# Side-chain replacements in a nanobody against diazepam-binding inhibitor

Target, diazepam-binding inhibitor from Dothideomycetes: MPSPAFETAWKESQQLDKKPTNDEMLDLYAYGKIAKQEEVKKPGLMDVYGKAKYNHWQKIVENGIHADEAEKKYIDLVSDLKTKYGFNG

Starting nanobody, numbered sequentially along the chain: QVQLVESGGGLVRTGGSLRLSCAASGSISWGYDTKWYRQAPGLQREWIATISALGTIYYASSVEGRFTGSRENEETVYLYLNNLEPEDTAVYYCEVTHFLSGESYWGQGTQVTVSS

This is the structural model for those sequences.
């Protein structure tokens, strides 16, 4: 389902020169999962990191964001991140 | 391809301390979670610590309070082993996993031996 533009953004998001903020990383994670139509499994009770990813993803899903919109959000986010953090691709 | 090398293992007496390192050779970008595991002879591999790409650090109950993780940079993390007991004897492994792609690499392990 993902478009060529999304595939490009997917590759570019992993080639930023500097590390994004935690919220930006969680956005990349969540929009990526939704765009690819993948679900995030509920983590175990002690998995703090898994909880952060799951809760962020779940909030976006509960706001009604589906695959097509998630693709657009991902592409736009990566465009912004390239400006903020540099891109050496 | 990323290669991971654990180091810092050795023989120590009960109550002693060691610092393990997990270092990537070659280029590794941001976004990798690092997990520490150990495997004692005849037992299953046990997860003991995570130093996540988001900066969260957390531990298995068996080592919490005694072991401390830290990240030096994207290529290198440490695990400080304090108040070691004979039951901590094991081969210690690190694994890195990219938070977007799920791409994963393992090290070969470093032996920790705690004598009574």
């Amino acid at each position: 389902m993902p478009s060529p533009a999304f595939e490009t953004a997917w590759k570019e998001s992993q080639q930023l020169d500097k590390k994004p903020t935690n919220d930006e990383m969680l956005d990349l994670y969540a929009y990526g999962k939704i765009a690819k139509q993948e679900e995030v499994k509920k983590p175990g009770l002690m998995d703090v990191y898994g909880k952060a990813k799951y809760n962020h993803w779940q909030k976006i899903v509960e706001n009604g964001i589906h695959a097509d919109e998630a693709e657009k959000k991902y592409i736009d986010l990566v465009s912004d991140l390239k400006t903020k953090y540099g891109f050496n691709g | 391809q990323v290669q991971l090398v654990e180091s810092g293992g050795g023989l120590v007496r009960t109550g002693g301390s060691l610092r393990l390192s997990c270092a990537a050779s070659g280029s590794i970008s941001w976004g990798y979670d690092t997990k520490w595991y150990r495997q004692a002879p005849g037992l299953q591999r046990e997860w003991i610590a995570t130093i996540s790409a988001l900066g969260t650090i957390y531990y298995a109950s068996s080592v919490e309070g005694r072991f401390t993780g830290s990240r030096e940079n994207e290529e290198t993390v440490y695990l400080y082993l304090n108040n070691l007991e004979p039951e901590d004897t094991a081969v210690y492994y690190c694994e890195v996993t990219h938070f977007l792609s799920g791409e994963s690499y393992w090290g070969q392990g470093t032996q920790v031996t705690v004598s009574s």

All structures and outcomes here were predicted rather than measured, so experiments might show different effects on binding.

## Trial 1: F99M

F99M ranked better than the starting design and became the baseline. In the binder's CDR3, Phe99 had rested against target Met25 and Tyr29, whereas Met99 kept only Met25. Binder Tyr58 also gained contact with target Val48. A flexible hydrophobic chain may have fitted beside Met25 more easily than a rigid ring.

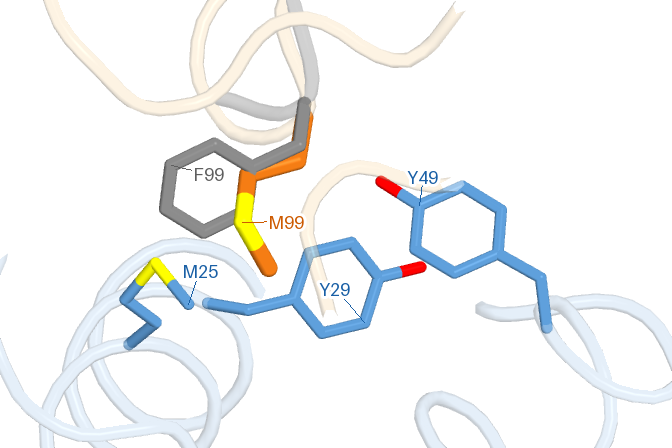
F99M beside target Met25, Tyr29 and Tyr49, with the old side chain in gray, the new one in orange and target residues in blue. These views use one predicted model apiece and draw its polar contacts as dashes; the text goes by what most predictions agree on, which may be fewer bonds.

## Trial 2: A53M+L54R+Y58E

The CDR2 combination A53M+L54R+Y58E ranked far worse, and the variant could not be placed reliably on the target. In the baseline, binder Leu54 lay against target Asn22, Met25, Leu26 and Tyr49, while binder Tyr58 hydrogen-bonded to target Asp47. Arginine on a largely hydrophobic patch and glutamate near an aspartate were both plausible liabilities, but neither was tested alone.

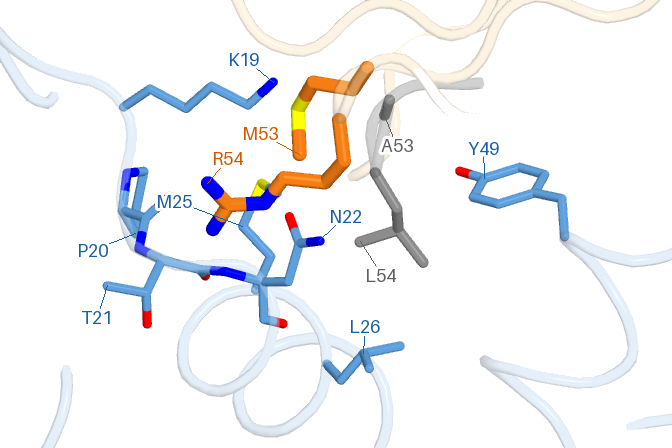
L54R and A53M overlaid on the earlier pose, near target Lys19, Asn22, Met25, Leu26 and Tyr49.

## Trial 3: D33Y

With D33Y, the design ranked far worse. Asp33, in the binder's CDR1, had sat against target Tyr49, and no dependable complex emerged with tyrosine in its place. There may have been no room for a second ring.

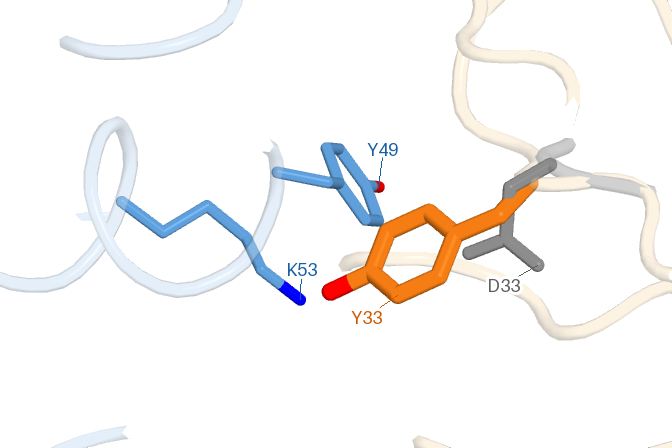
D33Y overlaid on the earlier pose, with target Tyr49 and Lys53.

## Trial 4: L54M

L54M ranked far worse than the baseline and left the binding mode uncertain. Binder Leu54 had combined its hydrophobic contacts with a backbone hydrogen bond to target Asn22. Since methionine is also hydrophobic, leucine's branched shape probably mattered.

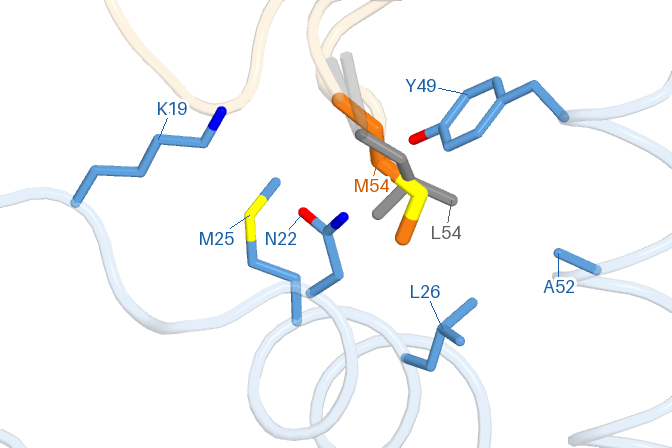
L54M among target Asn22, Met25, Leu26 and Tyr49.

## Trial 5: W30Y+S52Y+L54F

Together, W30Y+S52Y+L54F ranked far worse. In CDR1, Tyr30 hydrogen-bonded to the backbone of target Ser13, Gln15 and Leu16, but lacked Trp30's reach to target Leu28. Binder Tyr52 and Phe54 kept their predecessors' packing partners, yet the CDR2 hydrogen bonds to target Lys19, Asn22 and Asp47 disappeared. The larger rings may have displaced that loop, at a cost the new contacts did not repay.

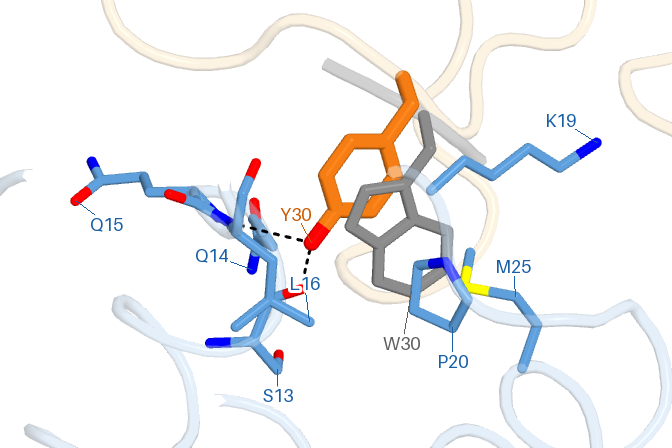
W30Y with target Ser13, Gln14, Gln15, Leu16, Lys19, Pro20 and Met25.

## Trial 6: D33I

The replacement D33I ranked far worse. Binder Asp33 had touched target Tyr49, but the isoleucine variant yielded no trustworthy arrangement to compare. Taken with D33Y, this suggested that the position favored a small polar or charged side chain.

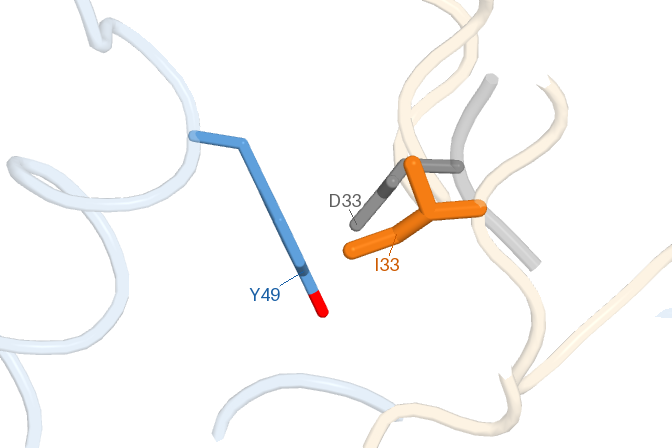
D33I next to target Tyr49.

## Trial 7: S52N

S52N, in CDR2, ranked far worse. Asn52 met target Tyr49 as serine had, but binder Thr56 lost target Val48. Binder Trp30 also lost target Leu28, and its hydrogen bond moved from the backbone of target Ser13 to that of Leu16. A modest increase in size apparently disturbed both loops.

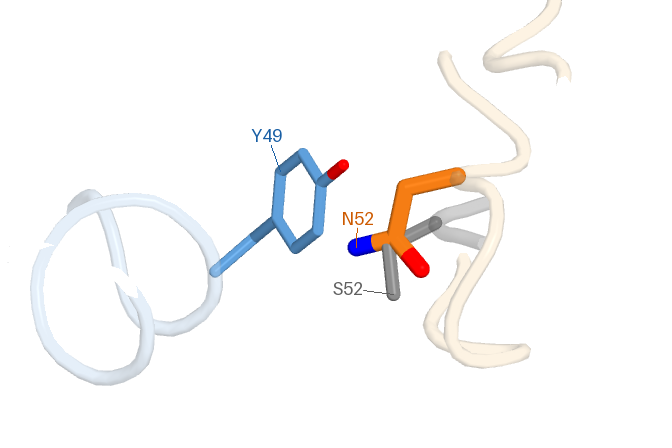
S52N beside target Tyr49.

## Trial 8: S52V

The S52V variant ranked far worse. Contact with target Tyr49 persisted, and binder Ile28 and Glu74 newly reached target Gln14 and Lys19, respectively. However, binder Thr56 again parted from target Val48. A polar and a nonpolar replacement had now fared alike, pointing to limited space around Ser52.

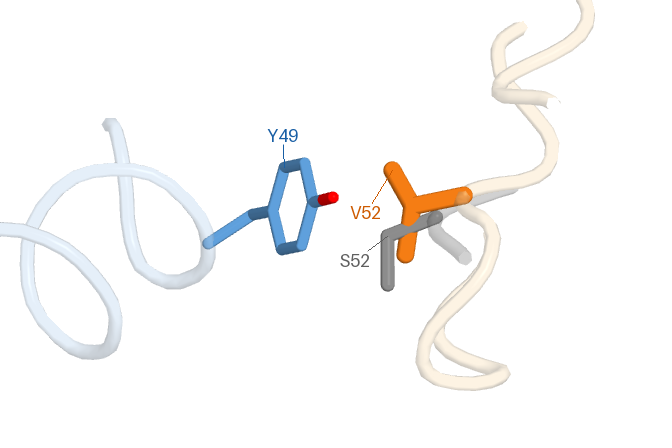
S52V beside target Tyr49.

## Trial 9: I28A

I28A ranked better and joined F99M in the baseline. Binder Ile28, in CDR1, had made no lasting target contact, and Ala28 only grazed target Gln14 and Gln15. The gains appeared next door: binder Ser29 formed hydrogen bonds to the backbone of target Gln14 and Leu16, and binder Trp30 settled against Gln14. Removing bulk probably let the loop lie closer.

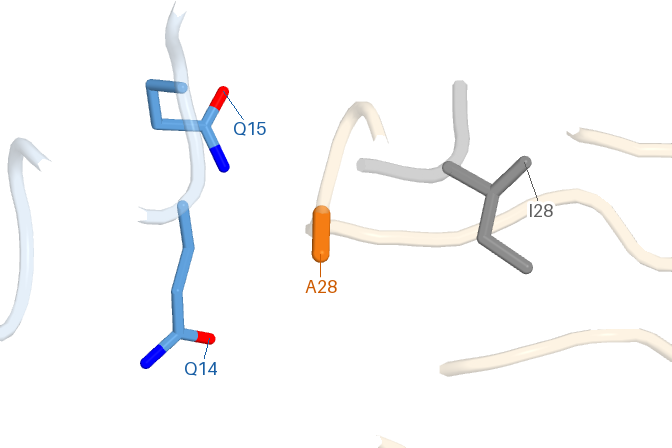
I28A near target Gln14 and Gln15, with the old binder overlaid on the new pose.

## Trial 10: D33N+S52F+L100T

Against the new baseline, D33N+S52F+L100T ranked far worse, with no reliable placement on the target. Binder Asp33 had hydrogen-bonded to target Tyr49, which binder Ser52 also touched, and Leu100 in CDR3 had nestled against target Trp10, Leu28 and Tyr29. Lost charge, crowding or reduced hydrophobic surface could each have contributed.

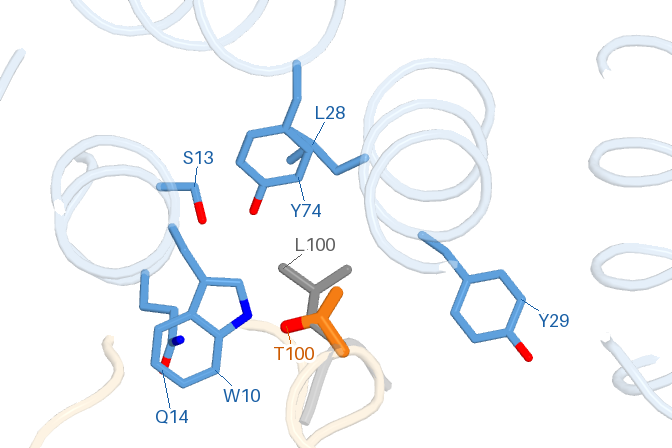
L100T among target Trp10, Leu28, Tyr29 and Tyr74.

## Trial 11: A28F+L54W+Y58V

A28F+L54W+Y58V ranked far worse. Binder Phe28 spread over target Trp10, Ser13 and Gln14, and binder Trp54 added target Ala52 but lost the hydrogen bond to Asn22. Binder Val58 merely brushed target Met46, giving up tyrosine's hold on Asp47, Val48 and Tyr49. The bond from binder Asp33 to Tyr49 also vanished. Extra aromatic contact seemed a poor trade for these interactions.

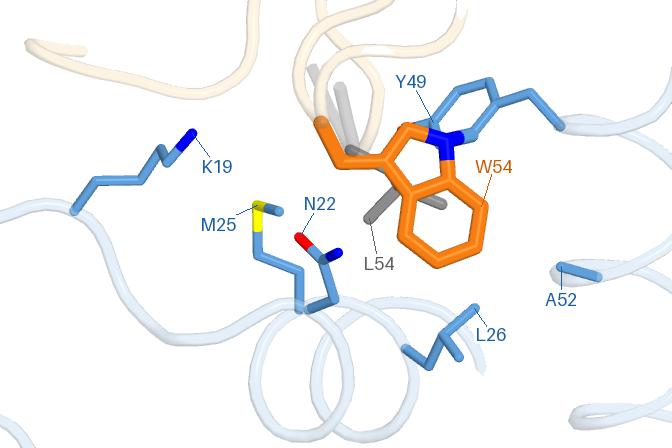
L54W with target Asn22, Met25, Leu26, Tyr49 and Ala52.

## Trial 12: S27P

S27P ranked about the same and was not carried forward. This CDR1 position hydrogen-bonded to target Gln15 through its backbone with either residue, which may explain why the side chain made little difference.

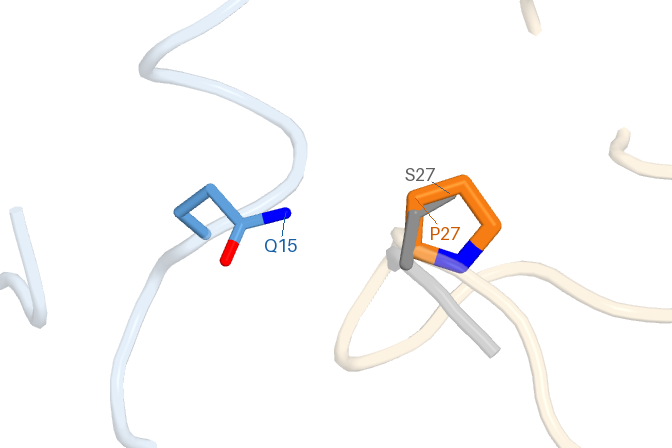
S27P next to target Gln15.

## Trial 13: S52I

With S52I, the nanobody ranked far worse. Ile52 still touched target Tyr49, but binder Thr56 lost target Val48, and binder Tyr58 lost its hydrogen bond to target Asp47. Once more, a residue larger than serine appeared to unseat CDR2.

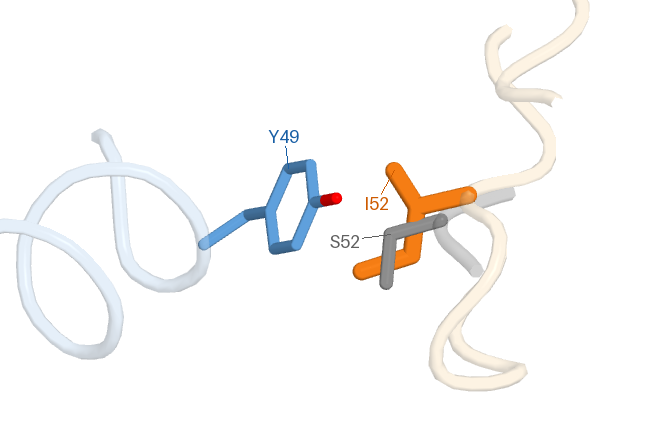
S52I beside target Tyr49.

## Trial 14: D33T+L54F+H98S

The combination D33T+L54F+H98S ranked far worse. Binder Thr33 scarcely reached target Tyr49, losing aspartate's hydrogen bond, and Ser98 in CDR3 gave up histidine's contact with target Gln14. Binder Phe54 kept leucine's neighbors without the bond to target Asn22, while binder Tyr58 traded its bond to target Asp47 for ones to the Val48 and Tyr49 backbone. The losses spanned all three loops and could not be assigned to one replacement.

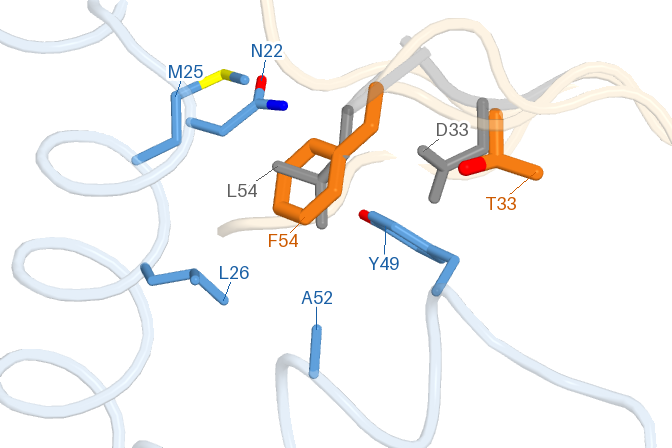
L54F and D33T with target Asn22, Met25, Leu26, Tyr49 and Ala52.

## Trial 15: S29Q+T56Y+H98Y

S29Q+T56Y+H98Y ranked better, and all three replacements entered the baseline. Where binder Thr56 had touched only target Val48, Tyr56 also covered Tyr49 and Ala52. Binder Gln29 kept the backbone-to-backbone hydrogen bond with target Gln14 but dropped serine's other bonds. Around Gln14, binder Tyr98 preserved histidine's contact, Ser27 gained a hydrogen bond and Trp30 lost contact. Broader hydrophobic coverage by Tyr56 was a plausible cause, though no variant isolated it.

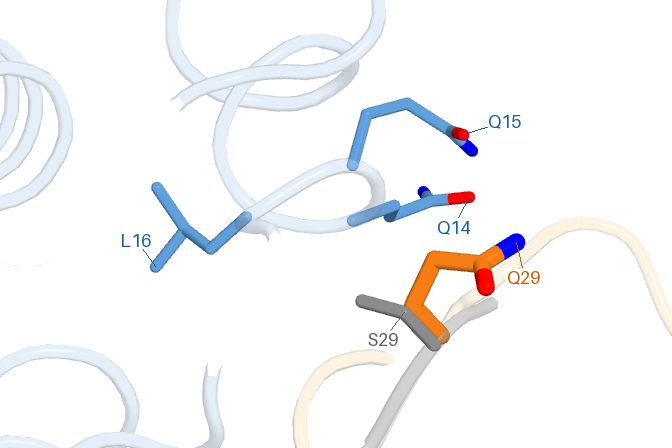
S29Q alongside target Gln14, Gln15 and Leu16.

## Trial 16: A28G+Y58D+L100I

A28G+Y58D+L100I ranked worse, so the baseline stood. Binder Ile100 retained leucine's partners, but Gly28 lost target Gln14, and hydrogen bonds from binder Ser27 and Gln29 to the target's Gln14–Gln15 stretch disappeared. Binder Asp58 only skimmed target Met46, without tyrosine's packing or its bond to Asp47. Glycine may have loosened CDR1, and Asp47 may have repelled the new aspartate.

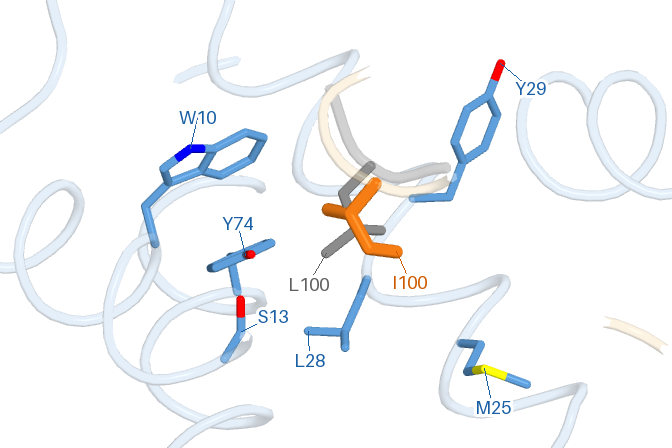
L100I among target Trp10, Met25, Leu28 and Tyr29.

## The design and its target

The best design carried I28A+S29Q+T56Y+H98Y+F99M and ranked far better than the start, with a confidently predicted interface.

Its sequence: QVQLVESGGGLVRTGGSLRLSCAASGSAQWGYDTKWYRQAPGLQREWIATISALGYIYYASSVEGRFTGSRENEETVYLYLNNLEPEDTAVYYCEVTYMLSGESYWGQGTQVTVSS

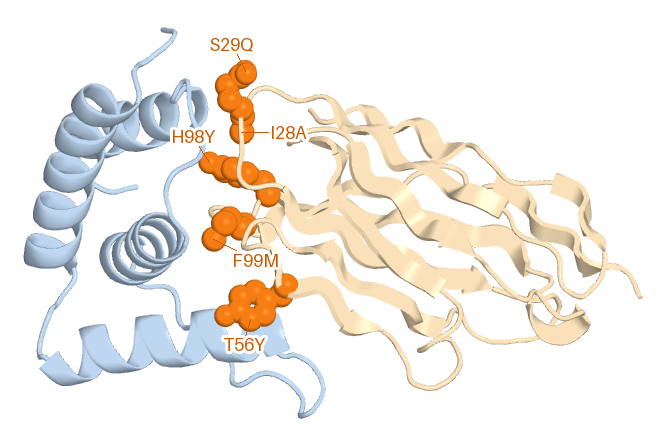
The whole final complex, with the target in pale blue, the binder in pale orange and side chains that differ from the start as orange spheres.

The predictions favored well-fitted hydrophobic side chains around target Met25. Binder Trp30 spanned target Leu16, Pro20, Met25 and Leu28, while binder Leu54 bridged Met25, Leu26 and Tyr49 and bonded through its backbone to Asn22. In CDR3, methionine was preferred to phenylalanine at 99, and Leu100 covered target Trp10, Leu28 and Tyr29.

Around target Tyr49, the favored binder had small polar residues, Asp33 and Ser52, together with tyrosines at 56 and 58, the latter hydrogen-bonded to target Asp47. Along target Gln14 and Gln15, alanine at binder position 28 appeared to help CDR1 form hydrogen bonds to the target backbone.

For predicted binding, the clearest things to avoid were enlarging binder Ser52, putting a bulky hydrophobic residue at 33 and exchanging Leu54, even for methionine. Replacing binder Trp30, Tyr58 or Leu100 was also disfavored, though only tested in combinations. Added contact generally did not help when it came at the cost of the hydrogen bonds to target Asn22 and Asp47.